# Minibinder mutations against a bacterial CHAT domain-containing protein

Target, a bacterial CHAT domain-containing protein: MLYIACHGDQGVLRPSGDTVIPLSEVADALKKAPSGAISFVHFGSCEMVVPGRRRECHRLIREACNAIWVSGYTKQVDWLPSTFLDLMLATSIFAPQHGKTDGRAGRINHNANKFFEMYEQTARSLGFSALSAHTDGDRLYPAALH

Starting binder: MVVAINFDDDDGKARVAVYDTDDDEEALSLIIEAFRYFFSGDAFENGKFFSYDQKDFTAEVLKDVLSQ

The two are predicted to dock like this:
Amino acid sequence: MLYIACHGDQGVLRPSGDTVIPLSEVADALKKAPSGAISFVHFGSCEMVVPGRRRECHRLIREACNAIWVSGYTKQVDWLPSTFLDLMLATSIFAPQHGKTDGRAGRINHNANKFFEMYEQTARSLGFSALSAHTDGDRLYPAALH
Amino acid sequence: MVVAINFDDDDGKARVAVYDTDDDEEALSLIIEAFRYFFSGDAFENGKFFSYDQKDFTAEVLKDVLSQ
């Protein structure tokens, strides 16, 4: 799992006022991780995800490490509300499975669906965006921005 | 593996916690412990912990952290 709480700006991490790390360089860094070590990536960062290019932004990161889940925010977010949503996501994704699933990816995707059903209004208000791997292709959460 | 990174606006530090695990329940517990490191500076002995000035946190540092 990779969790990064950092300022963001339209497809870059911004560690400081003078320092940026483009998503392409984050992807390059993720390719250096041990194979299969990172299957869940969440950016607790403002504006990391470009609203008009959500699938592209998320795919760049997800494909770099074969993650099941990549998420972040399309808007500027207040630190405290976004941190609570980040923790709700983590507790939901890694929760013990109730019912039948198709292995770890199936469990993560089932839990992600339940997370989004429960927190959809809050997630949309904060500009939450995610891409998840499914057997029939990638799925965006939410599927469409309002 | 769990890698958690927090950039603190108040003190200008980037704090990194790295844990070696393949268990999802343990991973959740370790994320909570990483937040303790982020907020208090107190580190437990069950992980690797790093602190950087934010201006020094480059893509190369990120690569080094993810190569643990």

None of these binders has been made or assayed, so every structure and binding effect below is a prediction.

## 1. M1L, K55N, L66S

This mutant is predicted to be severely damaging, and it has no reliable bound pose. In the baseline, binder M1 hydrogen-bonds to the backbone of target M1 and A37, K55 only grazes the target, and L66 rests against target L2, A29 and L30. Putting a small polar serine in that hydrophobic patch is a plausible cause, although the three mutations cannot be separated. The starting design remains the baseline.

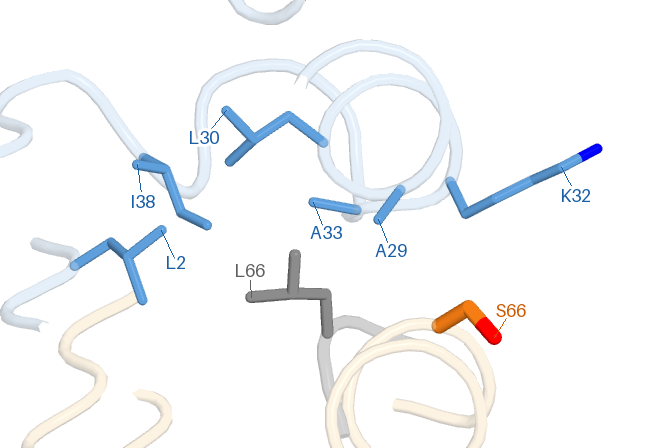
L66S, overlaid on the baseline pose near target L2, A29 and L30, with the old side chain gray, the new one orange and target residues blue. Only one of the repeated predictions is pictured each time, with dashes for its possible hydrogen bonds; the description keeps to bonds found in a majority of the models.

## 2. D9L, D24Y, A59L

The combination is predicted to be damaging and is dropped. Binder D24, in the first helix, forms salt bridges with target R104 and R107. Tyrosine lies against both and hydrogen-bonds to the backbone of target I93, but cannot pair with their charges. L9 reaches target W79 while giving up the hydrogen bond to target H7, and L59 touches target E25 as alanine did. The added packing, even with a new salt bridge from binder E25 to target R107, apparently fails to repay the lost polar interactions.

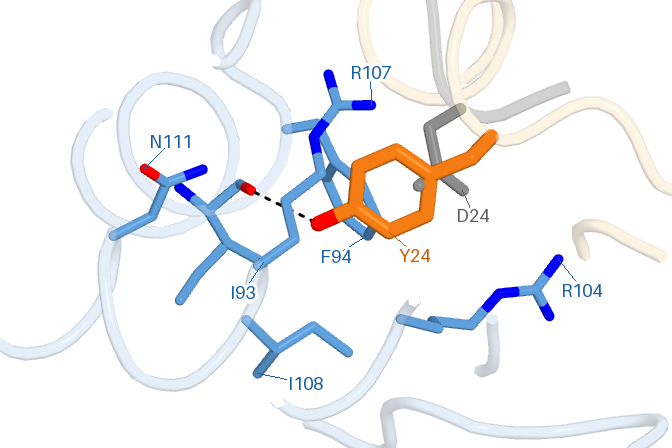
D24Y beside target I93, F94, R104 and R107.

## 3. I31V, I32L, S51D

These mutations are predicted to be tolerated, with no clear change. Binder V31 keeps the first helix's contact with target M1, L32 only brushes target L87, and position 51 has no lasting contact as either residue. Conservative or remote changes seem to matter little here, and the baseline stays.

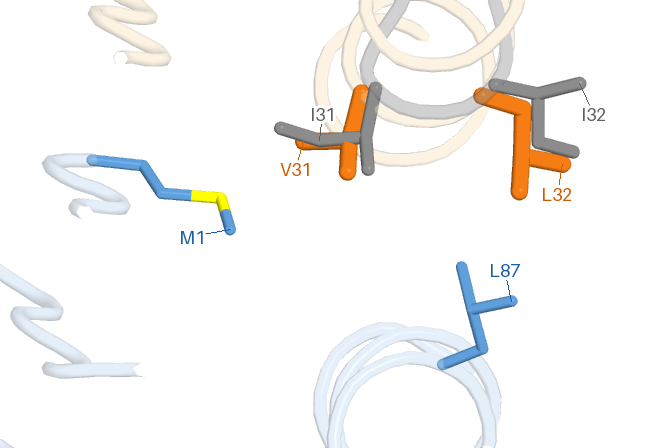
I31V and I32L near target M1 and L87.

## 4. A4N, D24P, L28M

The predicted effect is severely damaging. Binder N4, on the first strand, loses most of alanine's contact with target Y3. P24 gives up both arginine salt bridges, and M28 retains target T91 but not A90. Proline can also strain a helix, so there are several possible causes. None of the mutations is kept.

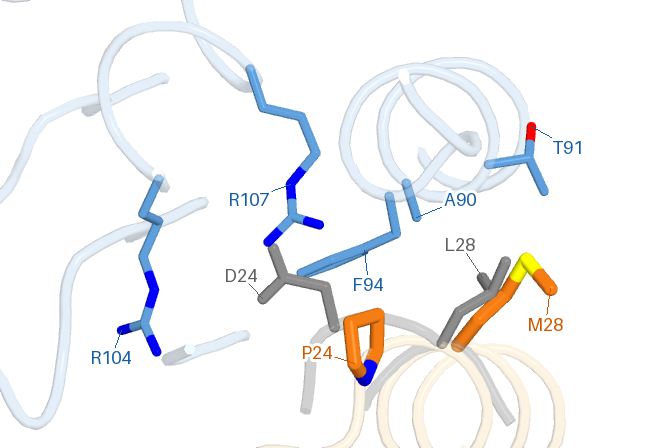
L28M and D24P facing target A90, T91, F94, R104 and R107.

## 5. K63L, L66M

This pair in the second helix is predicted to be damaging and is discarded. Binder L63 exchanges target D28 for K32, removing a positive charge from beside an acidic residue. M66 exchanges target A29 for I38, while binder M1 loses its hold on target A37 and I38. Methionine may fit this patch less well than leucine, though the lost lysine could also contribute.

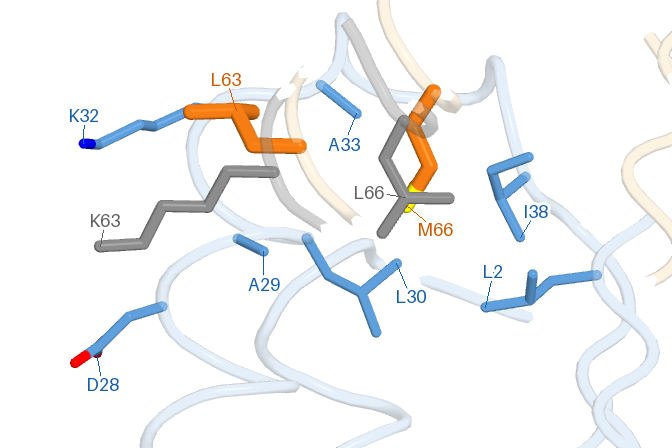
L66M and K63L near target L2, D28, A29, L30, K32 and I38.

## 6. I31N, Q54R

Together these are predicted to be damaging, so the baseline holds. Binder N31 still touches target M1, but presents a polar amide to a hydrophobic side chain, which is likely unfavorable. In a binder loop, R54 turns a glancing contact with target P15 into packing and a hydrogen bond to its backbone, without producing a net gain.

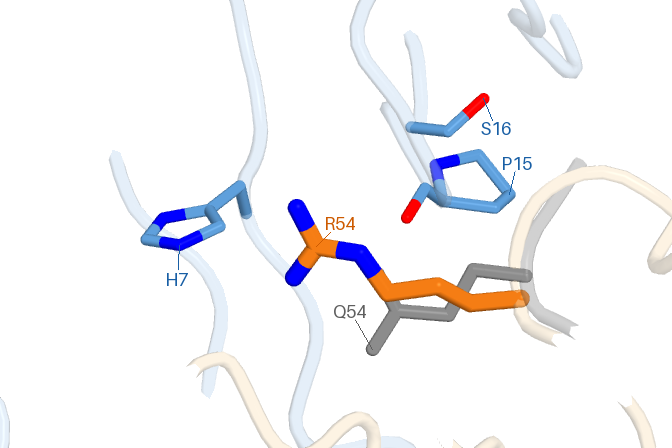
Q54R near target H7, P15 and S16.

## 7. A4S, Q54R

The mutant is predicted to be damaging and is set aside. R54 makes the same bond to target P15, while binder S4, like N4 before it, scarcely reaches target Y3. That ring may prefer alanine's nonpolar methyl group. However, Q54R appears in two damaging mutants and may carry its own cost.

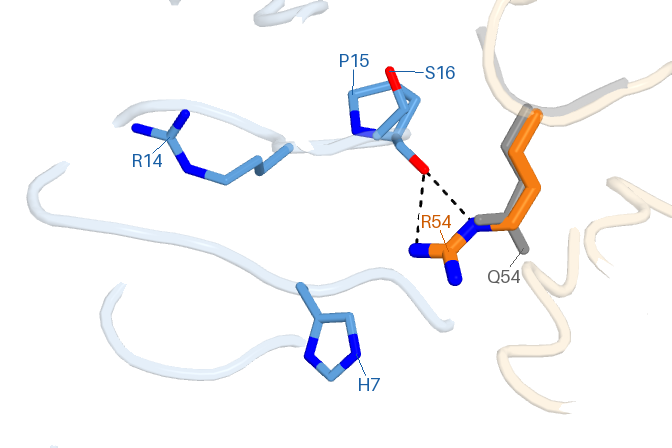
Q54R alongside target H7, R14, P15 and S16.

## 8. G12D, I31F

This pair is predicted to be advantageous. Binder I31 packs only on target M1, whereas phenylalanine also reaches target Y3 and A90, spanning a target strand and helix. Position 12, on the binder's second strand, has no persistent contact before or after. The ring filling hydrophobic space is the likelier explanation, though an effect of D12 on the fold cannot be excluded. Both mutations enter the baseline.

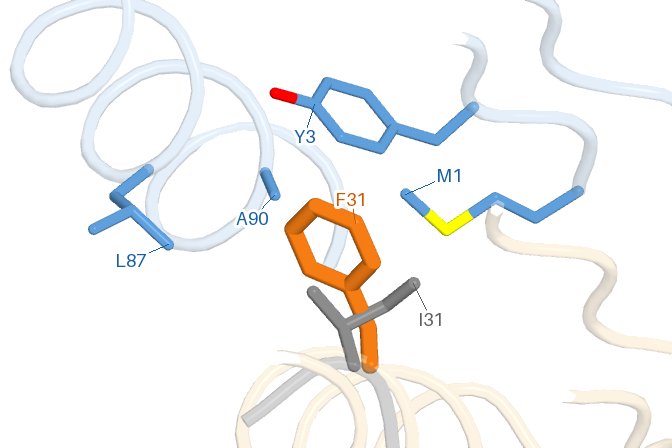
I31F among target M1, Y3, L87 and A90.

## 9. V2I, E25R, F57L

These three are predicted to be severely damaging and are not retained. Binder I2 loosens against target M1, R25 loses glutamate's contact with target P96, and L57 barely reaches target I21, where phenylalanine packed. The backbone bond from binder M1 to target A37 also disappears. Arginine may additionally be repelled by the nearby target arginines.

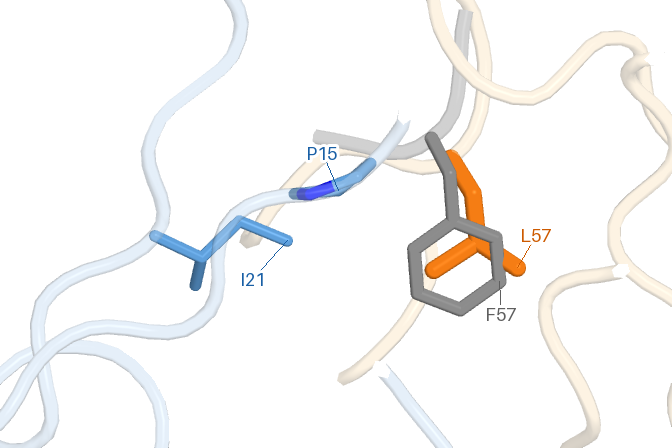
F57L near target P15 and I21.

## 10. I5V, N6Y, A27T

The prediction for this mutant is advantageous, and all three mutations join the baseline. Binder V5 preserves the backbone bonds to target Y3 and A5 and the packing on target I4. Where N6 only skimmed target A5, Y6 packs on it and on target W79, to which it also hydrogen-bonds. T27 gives the first helix new contacts with target M1 and F94. Positions 6 and 27 both appear to fill unused space, but their shares of the gain are unknown.

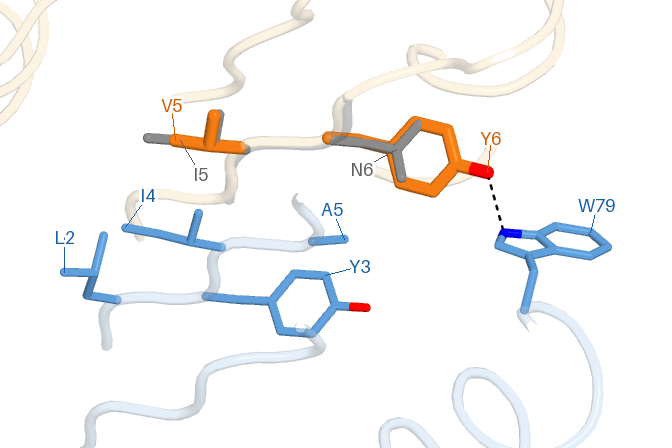
I5V and N6Y beside target Y3, I4, A5 and W79.

## 11. Q54N, L62F

The two mutations are predicted to be damaging and are dropped. Binder N54 remains marginal to the interface. F62 keeps leucine's contacts with target I4, V26 and A29 and adds target L2, yet binder M1, F7 and K63 each lose an interaction. The ring may be too bulky, displacing other parts of the binder.

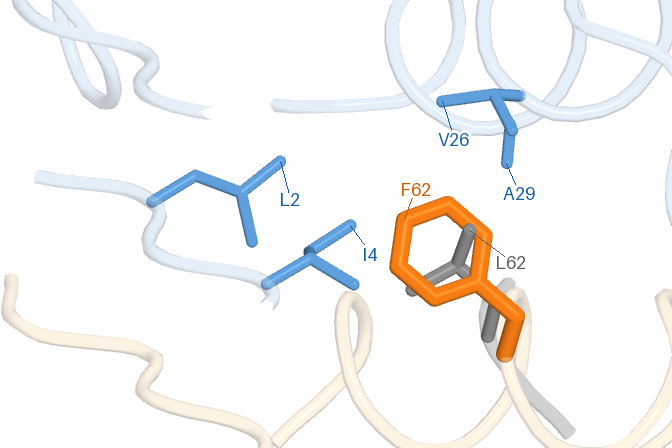
L62F against target L2, I4, V26 and A29.

## 12. A4E, Y6R, L66F

This set is predicted to be severely damaging. Binder E4 hardly touches target Y3, and R6 loses both the packing and the hydrogen bond with target W79. F66 adds target L2 and A33, but binder L62 comes away from target I4 and V26, suggesting that the larger ring props up the helix. The baseline is unchanged.

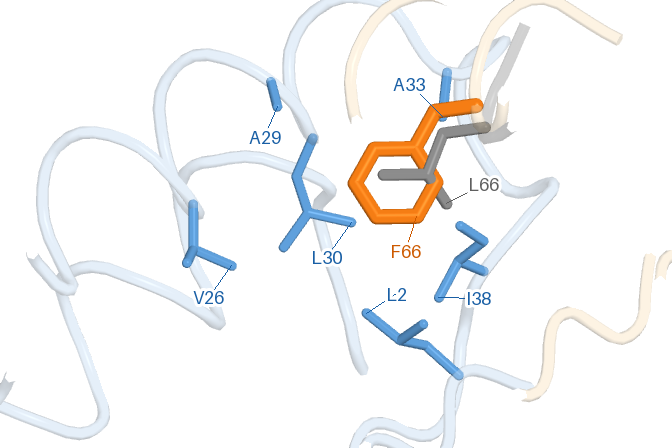
L66F surrounded by target L2, A29, L30, A33 and I38.

## 13. F7W, A59G, L62V

A severely damaging effect is predicted, and the mutant is rejected. Binder W7 keeps its backbone bond to target A5 but no longer packs on it. G59 and V62 leave only faint contacts where the second helix met target I4, E25, V26 and A29, and binder K63 ends up close to the like charge of target K32. The smaller residues probably underfill this face, and glycine may destabilize the helix.

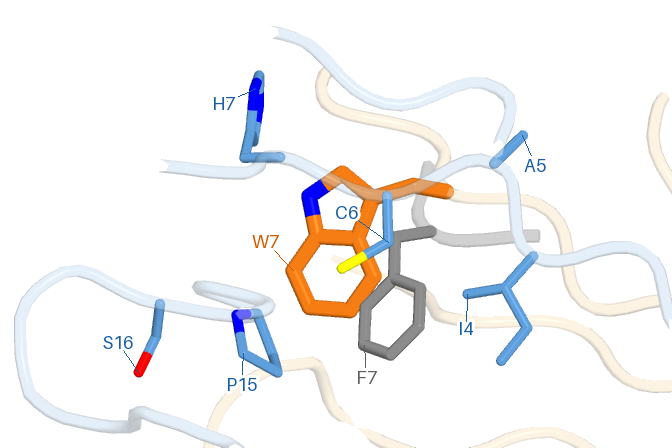
F7W near target A5, C6 and P15.

## 14. V5A, F31L, L66N

This mutant is also predicted to be severely damaging and is not kept. Binder A5 retains its backbone bonds but loses target I4. L31 loses target Y3 and A90, and N66 leaves target A29, L30 and I38, touching only A33. Hydrophobic packing thins in all three regions, which likely explains the size of the loss.

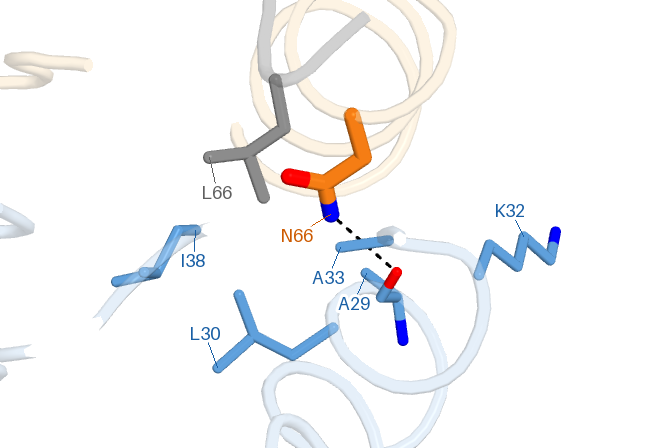
L66N near target A29, L30, A33 and I38, with the baseline binder overlaid on the new pose.

## 15. F31V, S51E

The pair is predicted to be damaging, leaving the baseline in place. Binder V31 touches target M1 but no longer Y3 or A90. Position 51 remains off the interface, and an acidic residue there was tolerated in mutant 3, so the missing ring is the probable cause. Valine could stand in for isoleucine, but apparently not for phenylalanine.

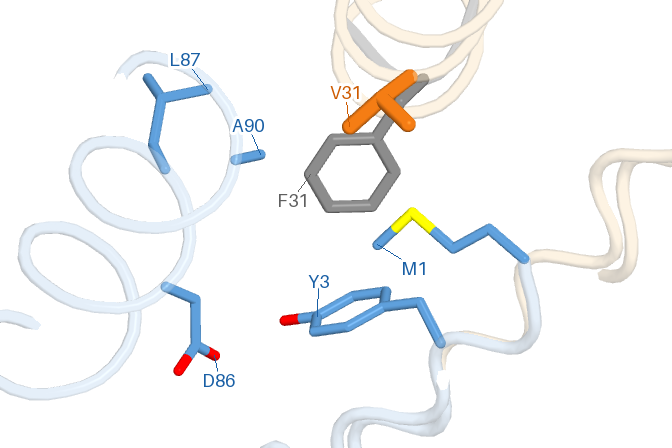
F31V facing target M1, Y3 and A90.

## 16. F7M, F39L

These mutations are predicted to be tolerated, with essentially no difference, and are not carried forward. Binder M7 maintains the backbone bond to target A5 and the packing on target C6 and P15. L39 loses target W79, which suggests that this contact is dispensable, perhaps because binder Y6 also engages that ring.

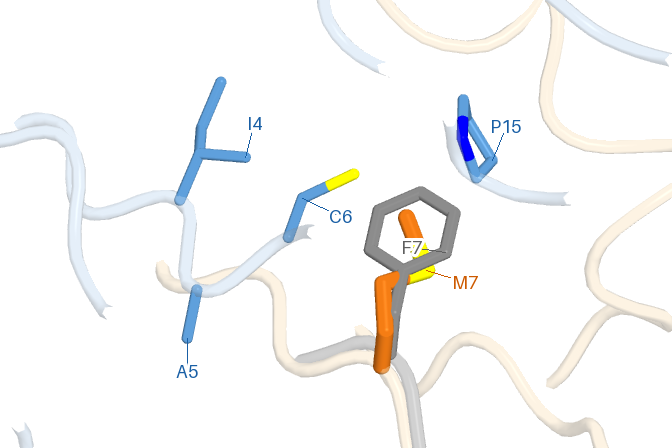
F7M beside target A5, C6 and P15.

## The best design

Mutant 10 is the best overall, carrying I5V, N6Y, G12D, A27T and I31F. Its modelled interface is confident, and it is predicted to be far better than the start.

Final binder: MVVAVYFDDDDDKARVAVYDTDDDEETLSLFIEAFRYFFSGDAFENGKFFSYDQKDFTAEVLKDVLSQ

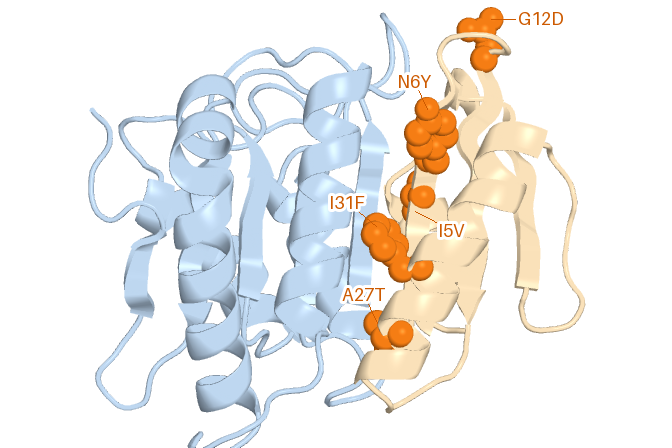
The final complex, with the target pale blue, the binder pale orange and the mutated side chains as orange spheres.

## What the target wants

The predictions favor a binder strand that pairs with target M1, Y3 and A5 through the backbone of binder positions 1, 3, 5 and 7. Along it, they favor alanine at 4, valine or isoleucine at 5, tyrosine at 6 to reach target W79, and phenylalanine or methionine at 7.

On the binder's first helix, the preferred residues are phenylalanine at 31 for target M1, Y3 and A90, threonine at 27, leucine at 28, and aspartate at 24 opposite target R104 and R107. On the second, leucines at 62 and 66 suit the hydrophobic surface around target V26, A29 and L30.

Most of these preferences are inferred from combined mutations. With that caveat, the predictions argue against polar residues at binder positions 4, 31 and 66, smaller or bulkier replacements for leucines 62 and 66, and removal of the charge at 24. An extra contact is a poor trade when established ones are lost with it.